Mutating a nanobody against GvpO

The target was the gas vesicle synthesis protein GvpO from Haloquadratum walsbyi: MSEENKHEGETETVADTETVEPIGIIEAQECAKTAAEELFDHDFKSVIKAETNDNNEWRAVIELVERRAVPDTQDIIGRYELNLTTTGNVAGYELLERYQRGDMKEEI

The starting nanobody was: QVQLQESGGGLVQAGGSLRLSCVASGRTDGLDLMVWFRQAPGKERKFVAAINSRGTFYAESVKGRFTISRDNAKNTVHLQMNSLKPEDTAVYYCHSEDYEELAEYWGKGTQVTVSS

The predicted pose of the binder on its target:
């Protein structure tokens, strides 16, 4: 019963979080992608950052391709913050910025 | 151009119900996602519920109590709020994004106050 869940060893969590099974970073990224694909009519591009707060809630920064162009250096990328619960459900979102793909070479 | 107008807010006792409406006007062809957010004084704006062509989505704090629905013939989205609690007190905002023009739209908000 208890031993077969040793996969939790990959999380850096302290043992005092037994009541809620917080998702790890890999699942958080998958949840962020799923949430973005369900909420938005924009193509998912990537998760740039994912981190937890003191309550094990997730903040993910994602990018979507919001407008495709030719050449693709003129694509418009939208950068969003998604807030997820400890189990990966959407708690909030905010558009942070939009930029043209060819104009942003580094901070992406 | 799209304009969003909320209505239906007010003062209600805990345990009561309210129904919010958000009417979209203007060029609404590119709108699919309609979202309710709320903001309590001194706090960040938080997601409440969303509806699009693929389904409905709810914040954990409102699941089972709130229901979002859409009347496409009237370009109106509703938020039925049941079993209201004092912590539901907030300004409720309607939000959408036009994916063709890449423009965000926000209503001016409607106040909901739940007294204990």
């Amino acid at each position: 019963m208890s031993e077969e869940n040793k996969h939790e060893g990959e999380t850096e969590t302290v043992a005092d979080t037994e009541t809620v099974e917080p998702i790890g970073i890999i699942e958080a990224q998958e949840c962020a992608k799923t949430a973005a694909e369900e909420l938005f009519d924009h193509d998912f591009k990537s998760v740039i950052k994912a981190e937890t707060n003191d309550n094990n809630e997730w903040r993910a920064v994602i990018e979507l391709v919001e407008r495709r162009a030719v050449p693709d250096t003129q694509d418009i990328i939208g950068r969003y913050e998604l807030n997820l619960t400890t189990t990966g459900n959407v708690a909030g979102y905010e558009l942070l910025e939009r930029y043209q793909r060819g104009d942003m070479k580094e901070e992406i | 151009q799209v304009q969003l107008q909320e209505s239906g807010g007010g003062l209600v006792q805990a345990g009561g119900s309210l129904r919010l409406s958000c009417v979209a006007s203007g060029r609404t062809d590119g709108l699919d996602l309609m979202v309710w957010f709320r903001q309590a004084p001194g706090k960040e704006r938080k997601f409440v519920a969303a509806i699009n062509s693929r389904g409905t989505f709810y914040a954990e704090s409102v699941k089972g109590r709130f229901t979002i629905s859409r009347d496409n013939a009237k370009n109106t989205v509703h938020l039925q709020m049941n079993s209201l609690k004092p912590e539901d007190t907030a300004v409720y905002y309607c939000h959408s994004e036009d994916y063709e023009e890449l423009a965000e739209y926000w209503g001016k908000g409607t106040q909901v106050t739940v007294s204990s």

The site combined the end of a target helix (E37 to L39), the following loop (F40 to H42), and a set of strands bearing E66, R67, I76, Y80, A91, Y93, L95 and R98, with N89 and V90 in a nearby loop. The nanobody's CDR2 met the helix end, CDR3 reached across the strands, and CDR1 and framework residues covered the surface around target Y93.

All structures and binding changes described here were computed, and none was measured. Numbering is sequential along each chain, without an antibody numbering scheme. Every mutation was in the binder, and each step was compared with the reference, the best design up to that point.

1. L102→F in CDR3 was predicted to diminish binding sharply. The leucine had rested against target E66, R67, I76 and R98, with a backbone hydrogen bond to R98. The variant could not be placed reliably on the target, so there were no new contacts to explain the loss.

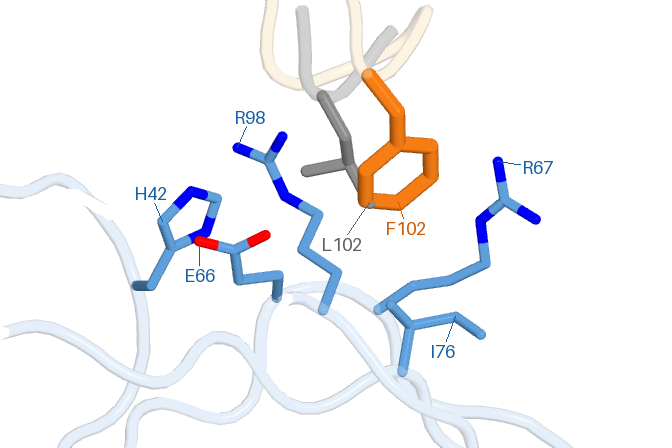
L102→F beside target E66, R67, I76 and R98, with the old side chain gray, the new one orange and target residues blue. Only one of the repeated predictions is pictured each time, with dashes for its possible hydrogen bonds; the discussion ignores those that don't recur across predictions.

2. With V35→K in CDR1 and L102→H, the modelled interface deteriorated badly. V35 had touched the ring of target Y93, so both mutations put polar groups where hydrocarbon had met the target. That may have been costly, but the binding geometry was uncertain and neither mutation could be singled out.

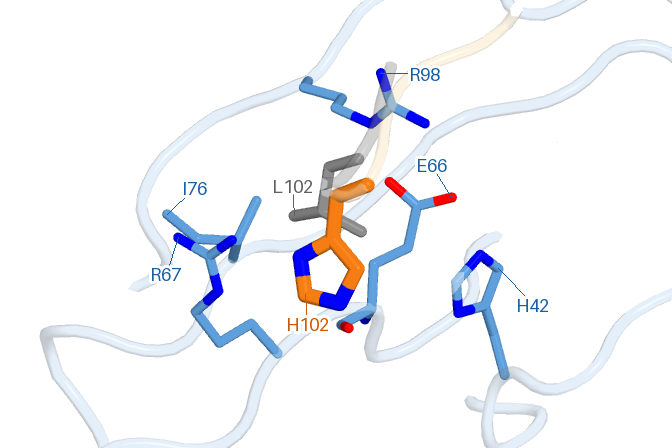
L102→H, laid onto the earlier design's pose, near target E66, R67, I76 and R98.

3. A50→V and F57→N, both in CDR2, came out far behind in the prediction. A50 had only grazed target L39, while F57 had lain against E38 and L39. No dependable model of the complex emerged, leaving crowding at 50 and lost hydrophobic cover at 57 as possibilities.

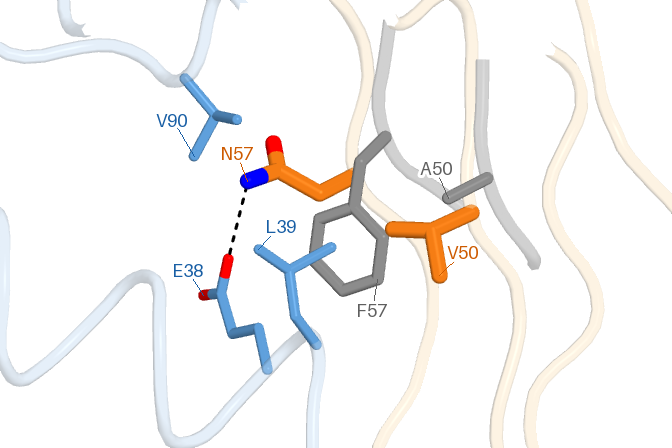
F57→N and A50→V near target E38, L39 and V90.

4. For V35→F with F57→Q, the predicted effect was strongly negative. The pair added bulk beside target Y93 and put a polar amide beside L39. Either might have fitted poorly, but the variant's position on the target was again unresolved.

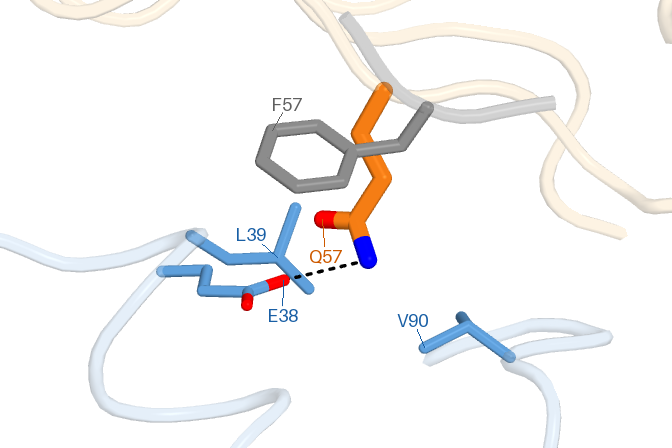
F57→Q near target E38, L39 and V90.

5. F57→L with L102→P left predicted affinity about level, and the reference stayed. L57 still covered target E38 and L39 and also reached V90. P102 kept R67 and R98, including the backbone hydrogen bond, but lost E66 and I76. A ring at 57 seemed dispensable, though a gain and a loss could have cancelled.

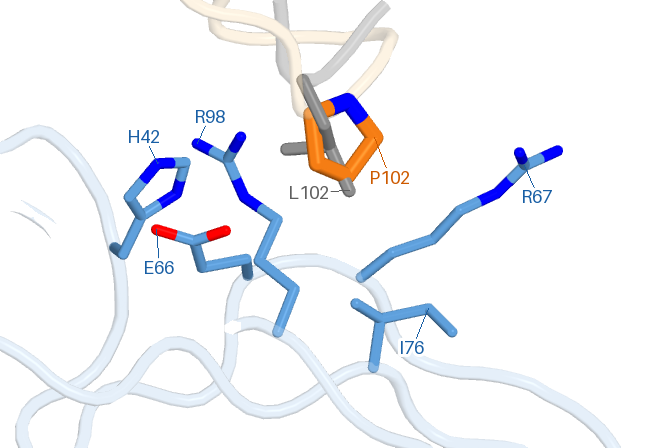
L102→P beside target E66, R67, I76 and R98.

6. Predicted affinity fell with H95→V at the base of CDR3. The histidine had both touched and hydrogen-bonded to target Y93, whereas the shorter, nonpolar valine made no lasting contact. Binder F47 picked up Y93 but lost V90 and its backbone bond to A91, and binder L33 lost L39, suggesting a wider shift.

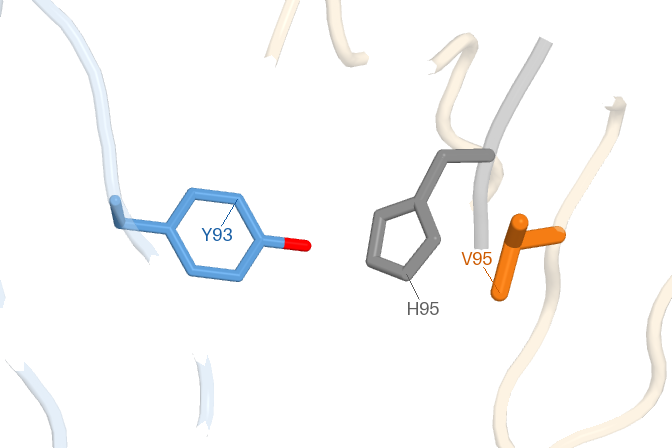
H95→V next to target Y93.

7. The CDR3 pair E101→A and L102→P came out behind in the prediction. E101 had just brushed target R67, and alanine made no consistent contact. P102 touched E66, I76 and R98, but the backbone bond to R98 was gone. Hydrogen bonds from binder E100 to R67, F47 to A91 and E60 to N89 also disappeared, which probably contributed.

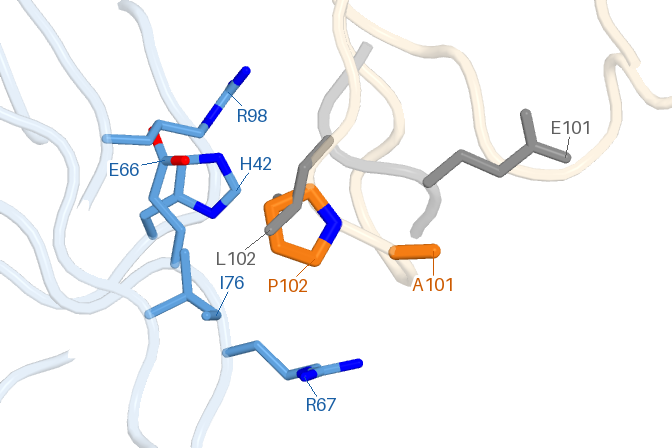
L102→P and E101→A near target E66, R67, I76 and R98.

8. S53→R in CDR2 was predicted to boost binding and became the reference. The serine had made no regular contact, while the long, positive arginine formed a salt bridge with target D41. Complementing that exposed acid was the likely source of the gain.

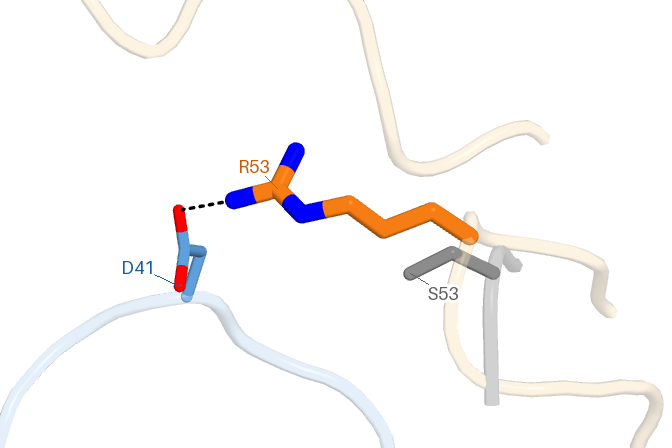
S53→R beside target D41.

9. Predicted affinity dropped steeply with Y99→F and L102→F in CDR3. F99 extended the tyrosine's contact with target H42 to F40 and D41. F102, however, lost R98 and the backbone bond to it, while binder E100 lost its bond to R67 and R54 its bond to F40. The extra contact apparently did not make up for those losses.

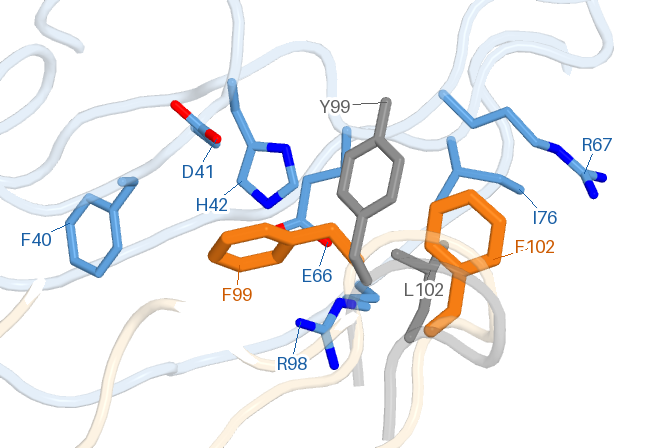
L102→F and Y99→F among target F40, D41, H42, R67, I76 and R98.

10. The modelled interface deteriorated under E97→L and Y99→W in CDR3. E97 had hydrogen-bonded to target Y80 and formed a salt bridge with R98, despite lying near the negative E66. Leucine traded these for nonpolar contact with F40 and Y80. The larger W99 still touched only H42, and binder R53 lost its bridge to D41. The missing charge pairs were a plausible cause.

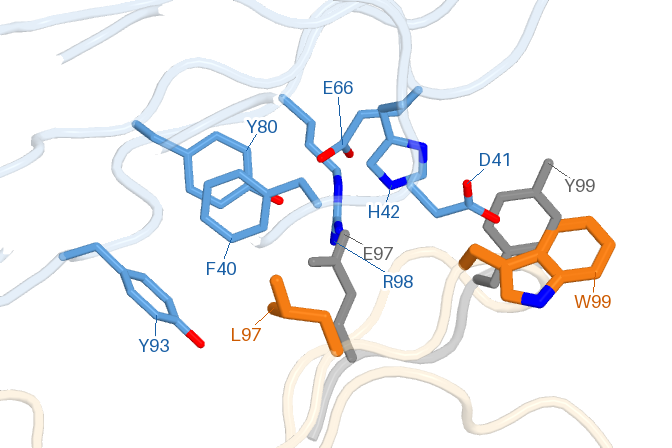
E97→L and Y99→W near target F40, H42, E66, Y80 and R98.

11. F57→V with L102→F came out ahead in the prediction, and both entered the reference. The smaller V57 still covered target E38 and L39. F102 lost E66 but kept R67, I76, R98 and the backbone bond to R98, and binder R54 gained a hydrogen bond to the E37 backbone. Given steps 1 and 9, the value of F102 seemed to depend on the rest of the binder, and neither mutation could be credited alone.

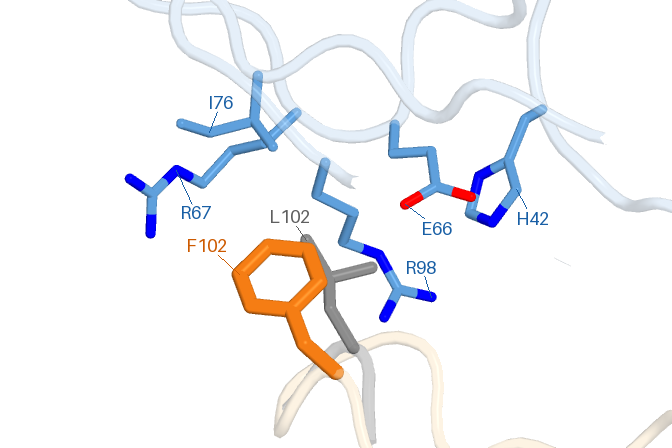
L102→F beside target E66, R67, I76 and R98.

12. H95→V, made in this new background, had a negative predicted effect. As in step 6, valine gave up the histidine's contact and hydrogen bond with target Y93. This time binder E104 also lost touch with target L95. Both results suggested that valine was a poor match for the tyrosine from this position.

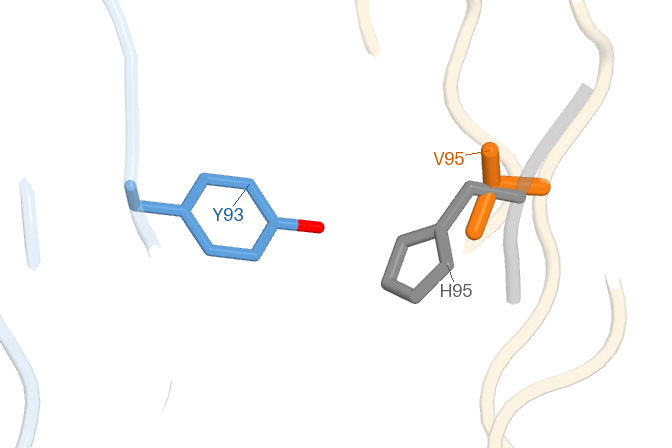
H95→V next to target Y93.

13. Together, R54→K in CDR2 and E97→Y were predicted to diminish binding. Lysine preserved the arginine's hydrogen bonds to the backbone of target E37 and F40. Y97 hydrogen-bonded to E66 and R98 and leaned on R98, but gave up Y80 and the salt bridge. That made position 97 the likelier culprit, though it was not tested alone.

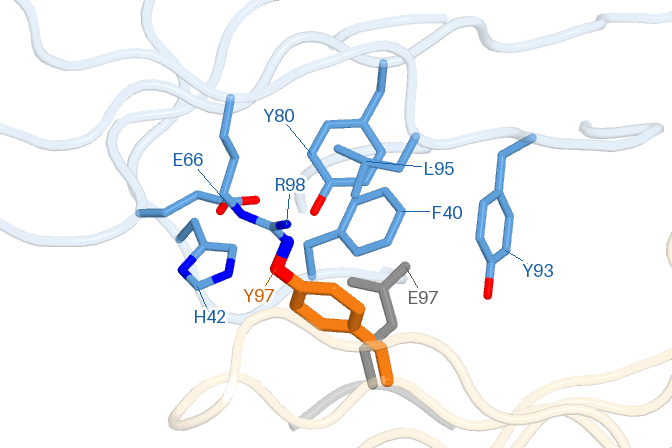
E97→Y near target E66, Y80 and R98.

14. With Y99→F and E101→V, the modelled interface improved, and both were carried forward. Without the hydroxyl, residue 99 touched target F40 and E66 as well as H42, perhaps seating its ring more snugly, although binder H95 no longer rested on Y93. Residue 101 had no stable contact before or after. Removing its charge might have helped near an acidic target, but the two effects were not separated.

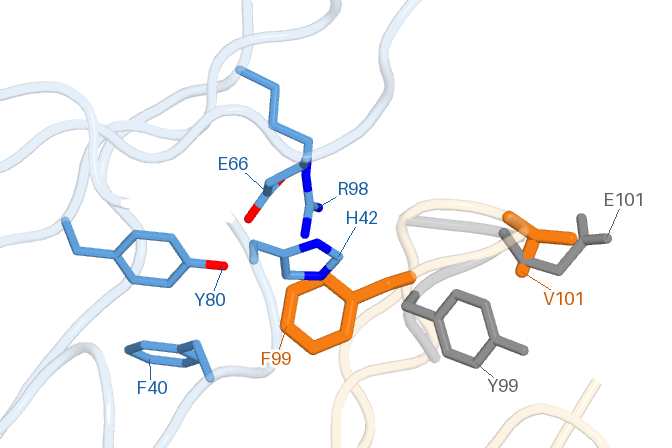
Y99→F and E101→V near target F40, H42 and E66.

15. E97→L with F99→Y came out far behind in the prediction. L97 again touched target F40 and Y80 at the expense of the Y80 hydrogen bond and R98 salt bridge, while Y99 kept only H42. Binder H95 regained its interactions with Y93, but E104 lost L95. Relieving the repulsion from E66 apparently did not offset the losses.

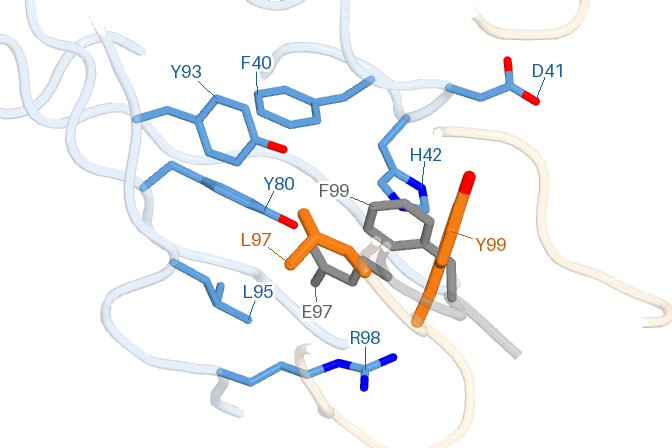
F99→Y and E97→L near target F40, H42, Y80 and R98.

16. For L33→F in CDR1 with R54→N, predicted affinity fell. F33 added target Y93 to the leucine's contact with F40, but binder F99 lost F40. R54 had bonded to the backbone of E37 and F40 and formed a salt bridge with D41, whereas the short, neutral asparagine only hydrogen-bonded to D41. Lost reach and charge may have mattered, as may competition between the rings.

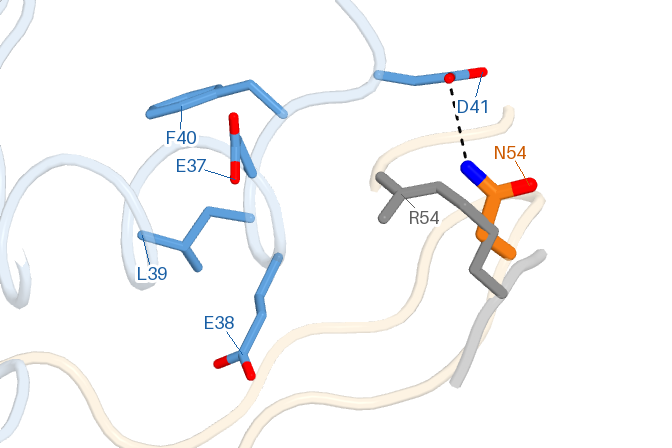
R54→N near target E37, F40 and D41.

17. V35→G was predicted to diminish binding severely. Removing the side chain ended its contact with target Y93. Binder L33 and H95 took up contact with that tyrosine, yet E97 lost its bridge to R98 and F99 lost E66. The valine thus seemed to help position CDR3 as well as cover the ring.

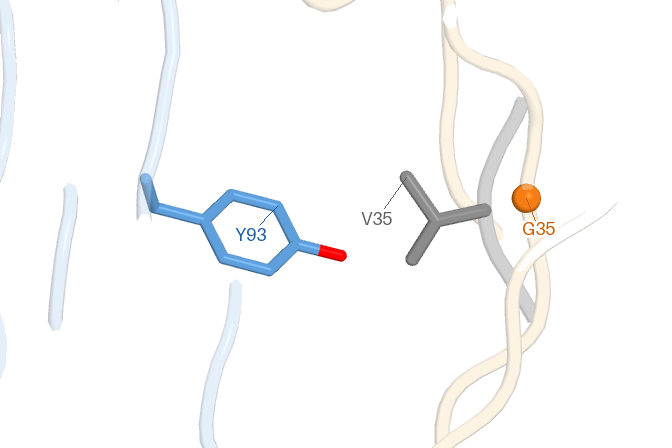
V35→G next to target Y93.

18. The predicted effect of N52→G in CDR2 was heavily negative. The asparagine had hydrogen-bonded to the backbone of target E38 and L39, and glycine made no persistent contact. Binder L33 gained a contact with L39, which presumably could not replace a polar anchor at the helix end.

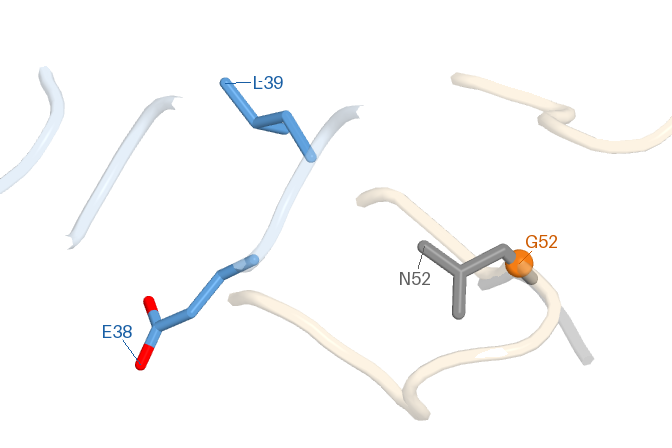
N52→G beside target E38 and L39.

The best design overall was the reference from step 14, carrying S53→R, F57→V, Y99→F, E101→V and L102→F. Its predicted binding was far better than the start's, and its interface was modelled with confidence.

Its sequence was: QVQLQESGGGLVQAGGSLRLSCVASGRTDGLDLMVWFRQAPGKERKFVAAINRRGTVYAESVKGRFTISRDNAKNTVHLQMNSLKPEDTAVYYCHSEDFEVFAEYWGKGTQVTVSS

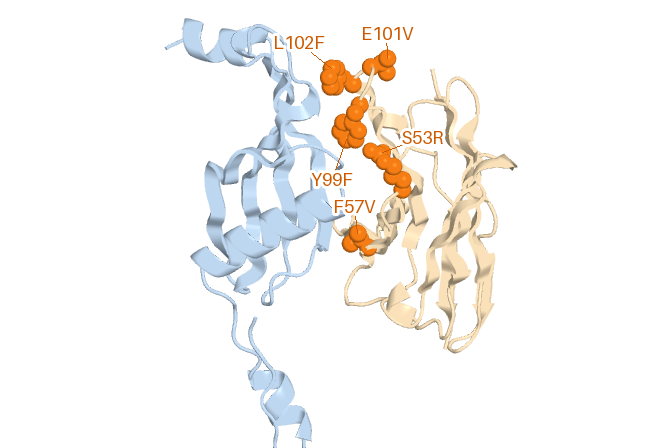
The final complex, with the target pale blue, the binder pale orange and side chains that differ from the start shown as orange spheres.

Around the target's helix end and D41, the predictions favored polar groups with the right reach: binder N52 for the backbone of E38 and L39, and arginines at 53 and 54 for D41, with R54 also bonding to nearby backbone. A modest hydrophobic residue at 57 sufficed beside L39. Binder V35 and F37 covered target Y93, L33 covered F40, and F47 lay against V90 with a backbone bond to A91.

In CDR3, the predictions favored glutamate at 97 for target Y80 and R98, and histidine over valine at 95. The best design had phenylalanine at 99 against F40 and H42, and at 102 against R67, I76 and R98, although each ring helped, if at all, only in certain combinations.

The clearest changes to avoid, by these predictions, were glycine at 35 or 52 and valine at 95. Designs that replaced E97 or R54, put a polar amide at 57, or placed lysine or phenylalanine at 35 also fell behind, though each carried a second mutation that could have shared the blame.